# Shaping a minibinder against a bacterial aryl-sulfate sulfotransferase

The surface this binder covered on a bacterial aryl-sulfate sulfotransferase was mostly helical, a stretch of hydrophobic side chains flanked by polar and charged ones. The 63-residue minibinder laid two helices and an N-terminal loop across it. All structures and binding outcomes here were computed, not measured.

Target sequence: MCNVYVKADPMLYESRTRSLRVHGVITTVRLENLFWDVLHDIAERENLTTSQFVVKLYDELTTLRGEVTNFASFLRVCCLRYLASSERERTAAPEAKGQAAAPLRQIKSA

Starting binder: NNPPPVILTPEQRERLILLMARAAEAGIQEMRARGLDIDYDEVDRIVQQVVDDFHAAVREARQ

In silico complex, binder last:
């Protein structure tokens, strides 16, 4: 009974851990459900599974920097930048992606 | 130790996500203006502060 609120409102920030294989090594990644959904959407655009896309990013970071620290933070920031872009490009039509975004107003909920 | 999850309306959720995205971009732009490489840990901390502040504001408004 103590956890019934999960059904009333999807936990935006509930974290899930997923395992992925990077060059034969099992690596775990813990992210909020929001970001897993975003990674899935990005991966689909690249014709990859979510796991394949995340492994690809891990490899690129290792190659570029020689280290992977706080990979989850990198993934979150990538997702947030994607979300900002997707808001402006929610149509499937080809468009220039360099357009400036209009300023947003504070929500009057309270 | 965390307080109970804040239930957001769909509009509040979308506003929060946008504030998170803006904070991430502002942090990155600040680092680039200083000639620094992007520190994703620091950007993540900036974004988390926005989340915490937003939740606190929602809780206070419901008081």
């Amino acid at each position: 009974m103590c956890n019934v609120y999960v059904k009333a409102d999807p936990m935006l920030y509930e974290s899930r851990t997923r395992s992925l294989r990077v060059h034969g090594v099992i690596t775990t990644v813990r992210l909020e459900n929001l970001f897993w959904d975003v990674l899935h959407d990005i991966a689909e655009r690249e014709n990859l599974t979510t796991s394949q896309f995340v492994v690809k990013l891990y490899d690129e970071l290792t190659t570029l920097r020689g280290e992977v620290t706080n990979f989850a933070s990198f993934l979150r920031v990538c997702c947030l930048r994607y979300l900002a872009s997707s808001e402006r490009e929610r149509t499937a039509a080809p468009e220039a992606k360099g357009q400036a975004a209009a300023p947003l107003r504070q929500i009057k909920s309270a | 130790n965390n307080p109970p999850p804040v239930i957001l309306t769909p509009e509040q959720r979308e506003r929060l996500i946008l504030l998170m995205a803006r904070a991430a971009e502002a942090g990155i732009q600040e680092m680039r203006a200083r000639g620094l490489d992007i520190d994703y840990d620091e950007v993540d901390r900036i974004v988390q502060q926005v989340v915490d502040d937003f939740h606190a504001a929602v809780r206070e408004a419901r008081q």

In the starting model, the binder's first helix set I17 against target L34, and M20 and A24 against target L80. Its second helix brought Y40 and V43 onto target V77, while D41 and D44 made polar contacts nearby. Each variant was built on the best design so far, the working design, and compared with it.

## 1. L16→A and R22→P

L16→A with R22→P left the binder's predicted hold on the target far looser. In the first helix, L16 had only grazed target Y13 and R22 had made no consistent contact, yet the variant could not be placed reliably. Proline lacks the backbone NH that a helix needs, which made it the likelier culprit, though the changes were not separated.

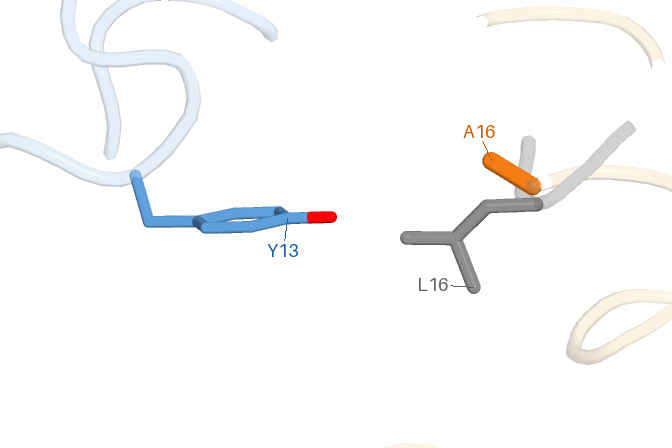
L16→A near target Y13, overlaid on the earlier pose, with the old side chain in gray, the new one in orange and the target in blue. Each close-up shows one of several predicted models, with close polar atoms joined by dashes; the description keeps to bonds found in a majority of the models.

## 2. D44→E

In the D44→E variant, the modelled interaction was essentially preserved. Like aspartate, glutamate reached from the second helix to hydrogen-bond with target S73 and form a salt bridge with target R76, so the site apparently tolerated an extra methylene. Elsewhere, binder R13 met target M11 and binder R22 paired with target E87, without net benefit. The working design kept D44.

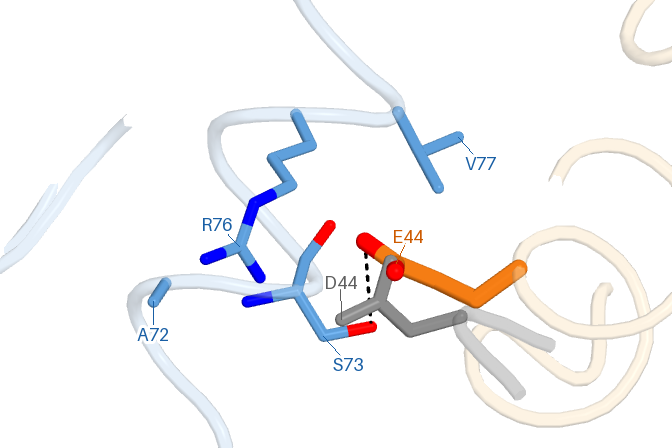
D44→E beside target A72, S73, R76 and V77.

## 3. I17→W and Y40→K

The binder was modified through I17→W and Y40→K, and its predicted affinity fell sharply. I17 had rested on target L34, and Y40 on target S73, F74 and V77; afterwards no convincing complex emerged. Tryptophan may have crowded the first site, or lysine may have been a poor substitute for an aromatic ring at the second.

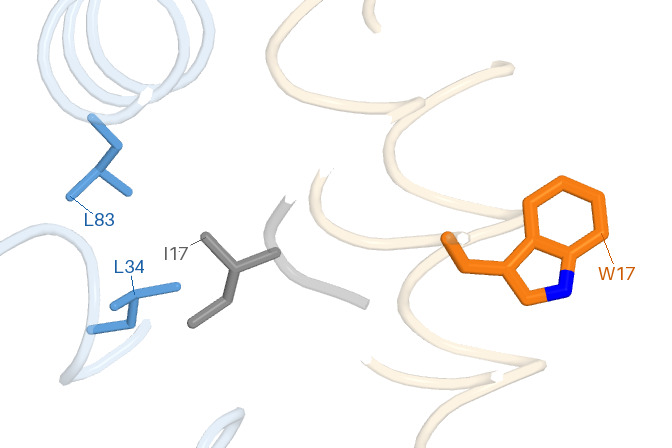
I17→W overlaid on the earlier pose, with target L34 and L83.

## 4. A21→T and V43→F

A21→T with V43→F seemed to diminish computed affinity greatly. A21 in the first helix had sat against target A84, and V43 in the second against target V77, but the variant had no well-defined binding mode. Both changes added bulk where compact side chains met, so either could have pushed the surfaces apart.

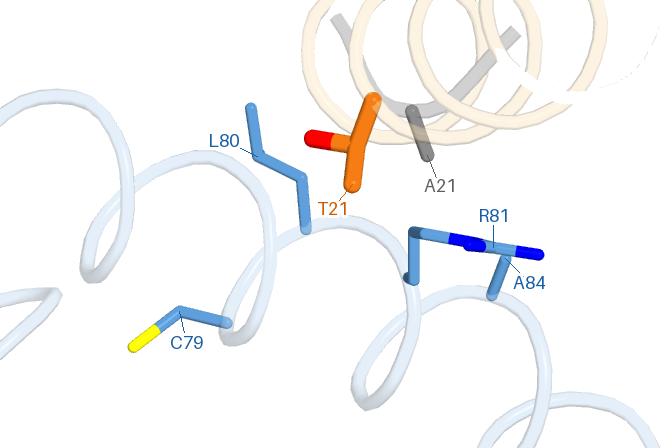
A21→T overlaid on the earlier pose, among target C79, L80, R81 and A84.

## 5. I17→V

I17→V left the predicted hold about as it was. Valine, one carbon smaller but still branched and hydrophobic, maintained the contact with target L34. That carbon appeared to matter little, and with nothing gained, I17 stayed.

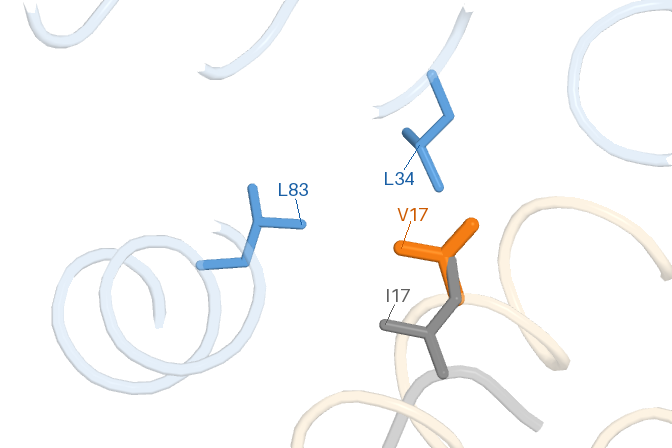
I17→V next to target L34 and L83.

## 6. H55→Y and R62→A

With H55→Y and R62→A, both late in the second helix, the modelled interaction was largely unchanged. Histidine had leaned on target Y13, and tyrosine touched target L12 as well, while position 62 made no lasting contact in either form. The wider aromatic contact brought no evident advantage, and neither change was kept.

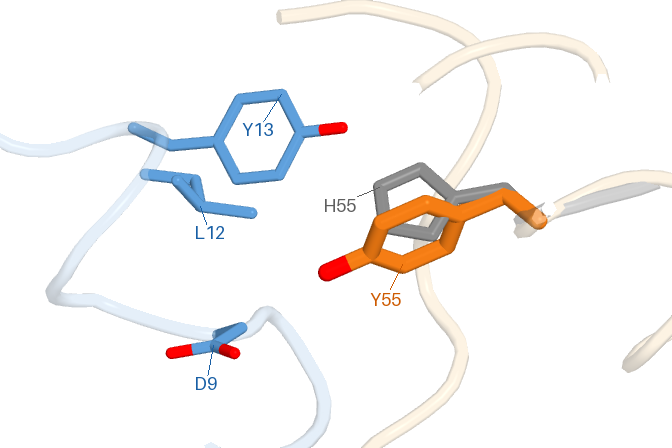
H55→Y with target D9, L12 and Y13, the old binder overlaid on the new pose.

## 7. M20→W and R32→D

When the first helix took M20→W and R32→D, predicted affinity dropped steeply. M20 had lain on target L80, and R32 had been close to the like charge of target R81. Aspartate might have relieved that repulsion, but the variant found no dependable placement. A rigid indole replacing flexible methionine was a plausible cause, although neither change was tested alone.

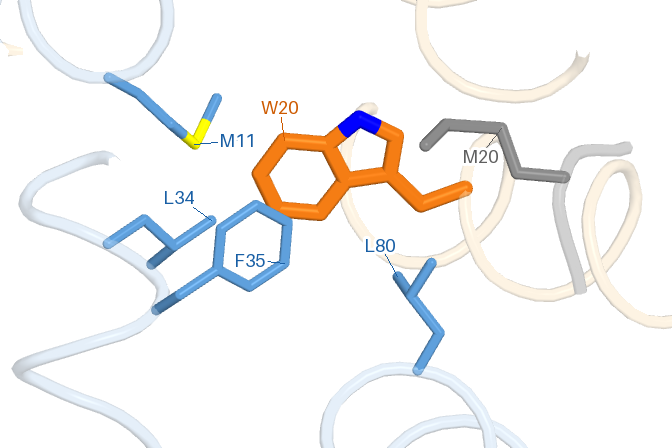
M20→W among target M11, L34, F35 and L80.

## 8. L18→N and Y40→N

L18→N with Y40→N appeared to reduce expected affinity severely. L18 in the first helix had contacted target E87, and Y40 had covered target S73, F74 and V77. With two small amides in their place, the model gave no trustworthy complex, perhaps because too much nonpolar surface had gone from one or both sites.

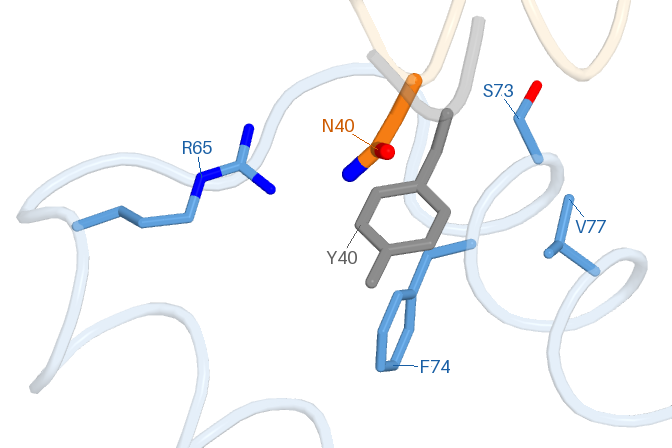
Y40→N overlaid on the earlier pose, with target R65, S73, F74 and V77.

## 9. I7→E and Y40→W

I7→E and Y40→W made the computed hold much looser. I7, in the N-terminal loop, had brushed target D9, where glutamate could have brought two negative charges together. Tryptophan kept position 40 aromatic but may have been too large for the patch around target F74 and V77. The variant's position was too uncertain to tell these explanations apart.

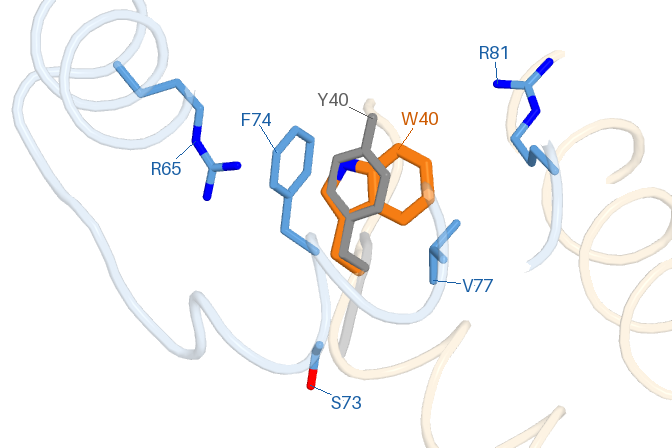
Y40→W overlaid on the earlier pose, with target R65, S73, F74, V77 and R81.

## 10. D37→L

In the D37→L variant, the predicted interaction was strengthened. Aspartate, in the loop between the helices, had made no persistent contact. Leucine lay against target R65, and the backbone of binder I38 gained a hydrogen bond to the same arginine. Arginine offers a hydrocarbon stem as well as a charge, and packing against it may have settled the loop. L37 entered the working design.

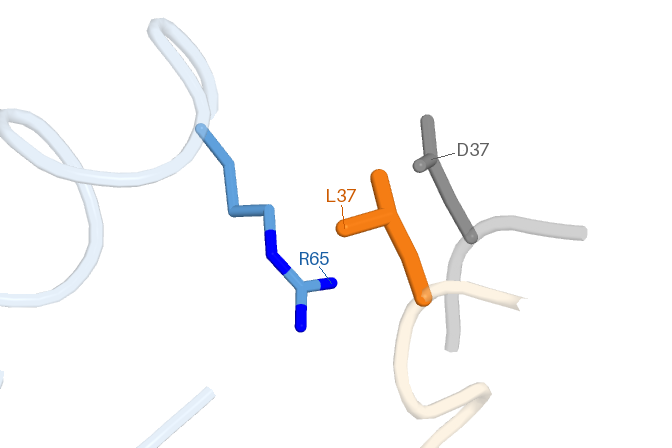
D37→L beside target R65.

## 11. I28→A

The first helix was trimmed through I28→A, and modelled affinity rose. Alanine still touched target R81, as isoleucine had, while binder A21 gained a contact with target L83 and binder Y40 with target R65. New contacts on both helices suggested that the smaller side chain let the binder seat more closely. A28 was carried forward with L37.

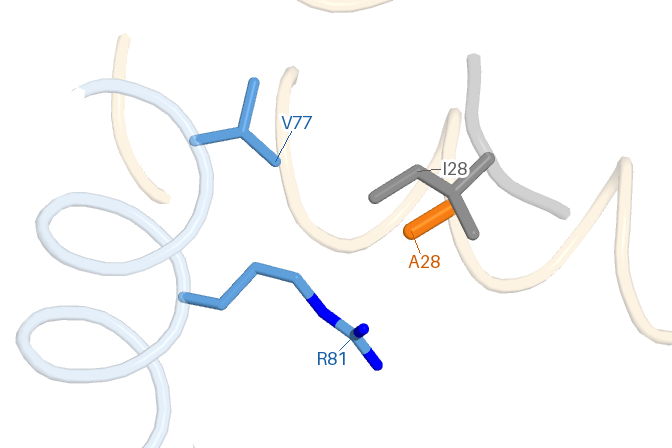
I28→A with target V77 and R81.

## 12. L8→V and M20→L

L8→V with M20→L seemed to cut predicted affinity drastically. L8, in the N-terminal loop, had only skimmed target D9 and Y13, whereas M20 had pressed on target L80. Both swaps were chemically conservative, yet no credible binding mode remained. Branched leucine may have fitted poorly where slender methionine lay, but a contribution from V8 could not be excluded.

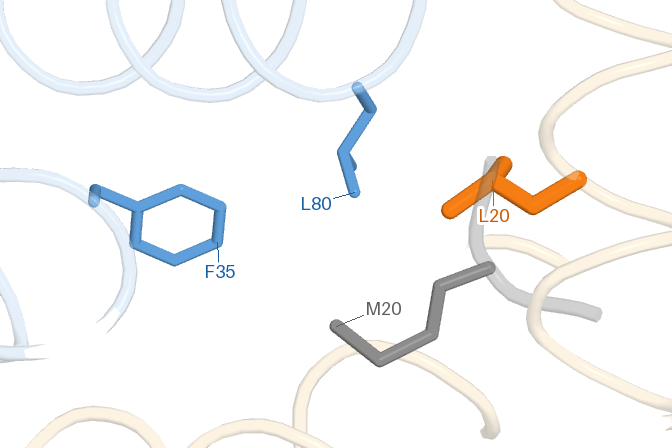
M20→L overlaid on the earlier pose, with target F35 and L80.

## 13. V43→W

V43→W left the modelled hold far looser than the working design's. Valine had fitted against target V77, and tryptophan alone was enough to leave the complex ill-defined. The position probably had little room for a ring, consistent with the earlier variant carrying phenylalanine there.

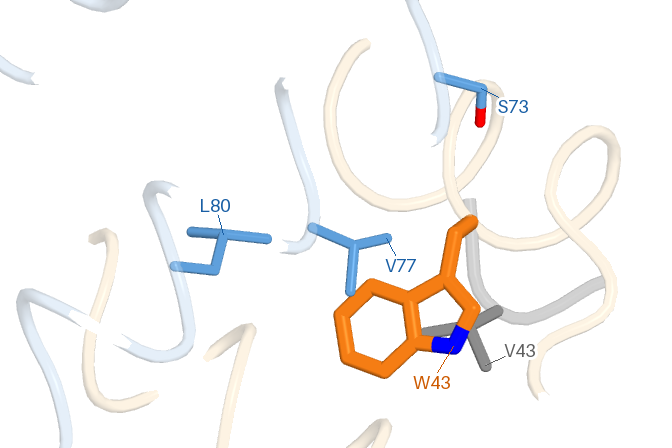
V43→W near target S73, V77 and L80.

## 14. V6→P and R15→E

With V6→P and R15→E, the computed interaction grew stronger. In the N-terminal loop, valine had lightly touched target Y13, and proline grazed target A8 too. Position 15, in the first helix, had no regular partner on the target before or after. Elsewhere, binder R13 gained a contact with target M11, and binder I17 with target L12.

The changed residues' own contacts hardly explained the gain. Proline may have stiffened the loop, or glutamate may have improved the charge balance. Both were kept.

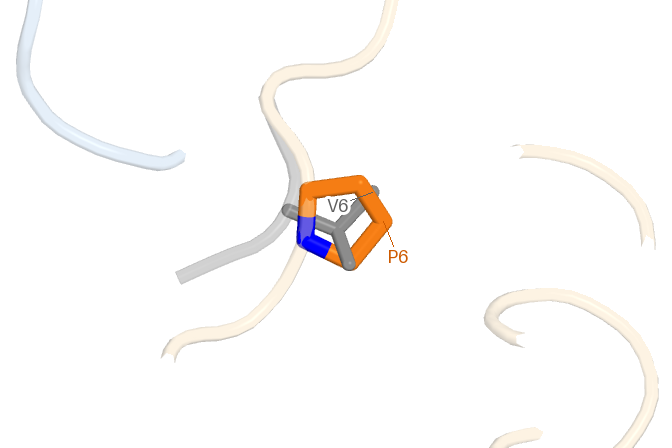
V6→P, with no target residue near enough to be drawn.

## 15. I38→P

The connecting loop was altered through I38→P, and expected affinity fell a long way. The backbone of I38 had hydrogen-bonded to target R65, but with proline the binder could not be positioned with any certainty. Proline restricts backbone geometry, and it probably disturbed the loop shape that supported this bond.

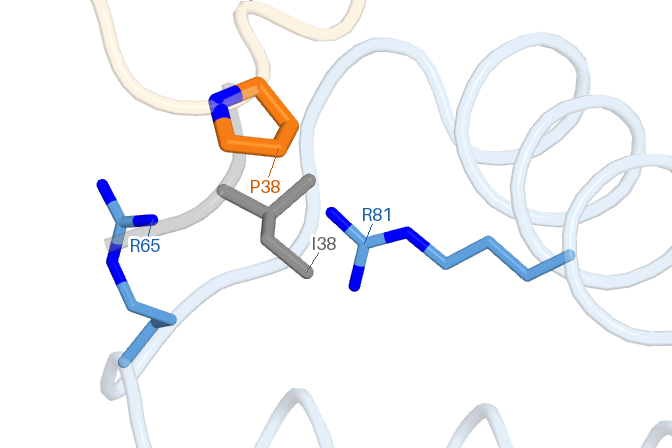
I38→P with target R65 and R81.

## 16. A28→L

A28→L appeared to diminish predicted affinity greatly. Alanine had sat against target R81, and leucine yielded no reliable complex. Crowding was a reasonable inference, but the equally large isoleucine had been accommodated in earlier designs, so side-chain shape or the intervening changes probably mattered too.

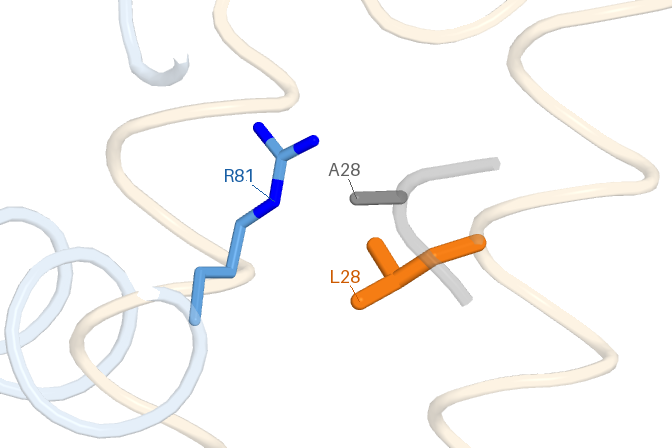
A28→L overlaid on the earlier pose, beside target R81.

## 17. I17→R

I17→R left the computed hold much looser. Isoleucine had nestled against target L12 and L34, and with arginine there was no clear placement. Burying a long, charged side chain against two leucines was probably costly, whereas valine had earlier preserved the site's hydrophobic character.

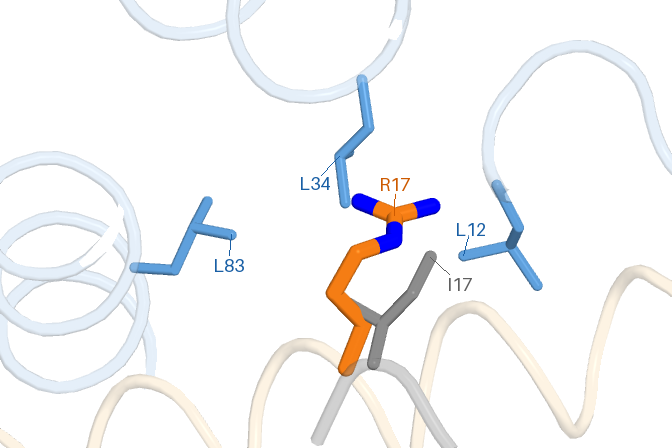
I17→R overlaid on the earlier pose, with target L12, L34 and L83.

## The best design and what the target favored

The best design was variant 14, carrying V6→P, R15→E, I28→A and D37→L. It was predicted to bind far better than the starting binder, with a confidently modelled interface.

Final binder: NNPPPPILTPEQREELILLMARAAEAGAQEMRARGLLIDYDEVDRIVQQVVDDFHAAVREARQ

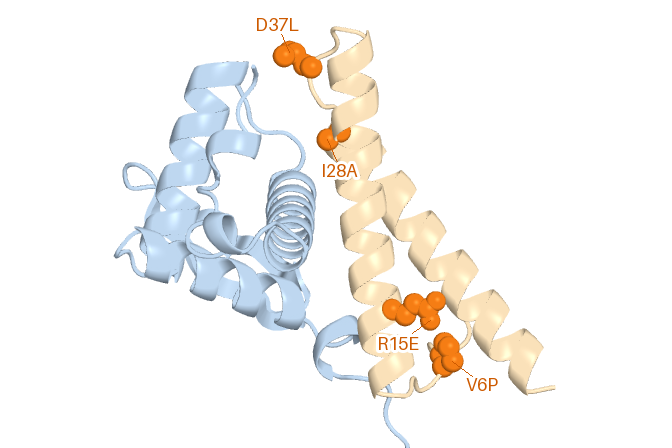
The final complex, with the target in pale blue, the binder in pale orange and side chains that differ from the start as orange spheres.

The predictions favored a closely fitted hydrophobic center. Binder M20, A24 and V47 gathered on target L80, V43 met target V77, and Y40 spanned target R65, F74 and V77. Binder position 17 suited isoleucine or valine against target L34, and position 28 did best with alanine against target R81. Every variant replacing binder M20, A21 or Y40 fared far worse, though always with a second change present.

Around that center, the favored design was polar. Binder D41 hydrogen-bonded to target N70 and S73, and either acidic residue at position 44 paired with target R76. Binder R13, R22 and E25 formed salt bridges with target D9, E87 and R81, respectively, and binder H55 hydrogen-bonded to target Y13. The connecting loop did better with leucine at 37 and a backbone hydrogen bond from I38 to target R65.

The predictions argued against a bulky ring at binder position 43, leucine at 28, arginine at 17 and proline at 38, and less directly against proline within the first helix. Overall, they favored compact packing and adjustments at the edges over added bulk in the center.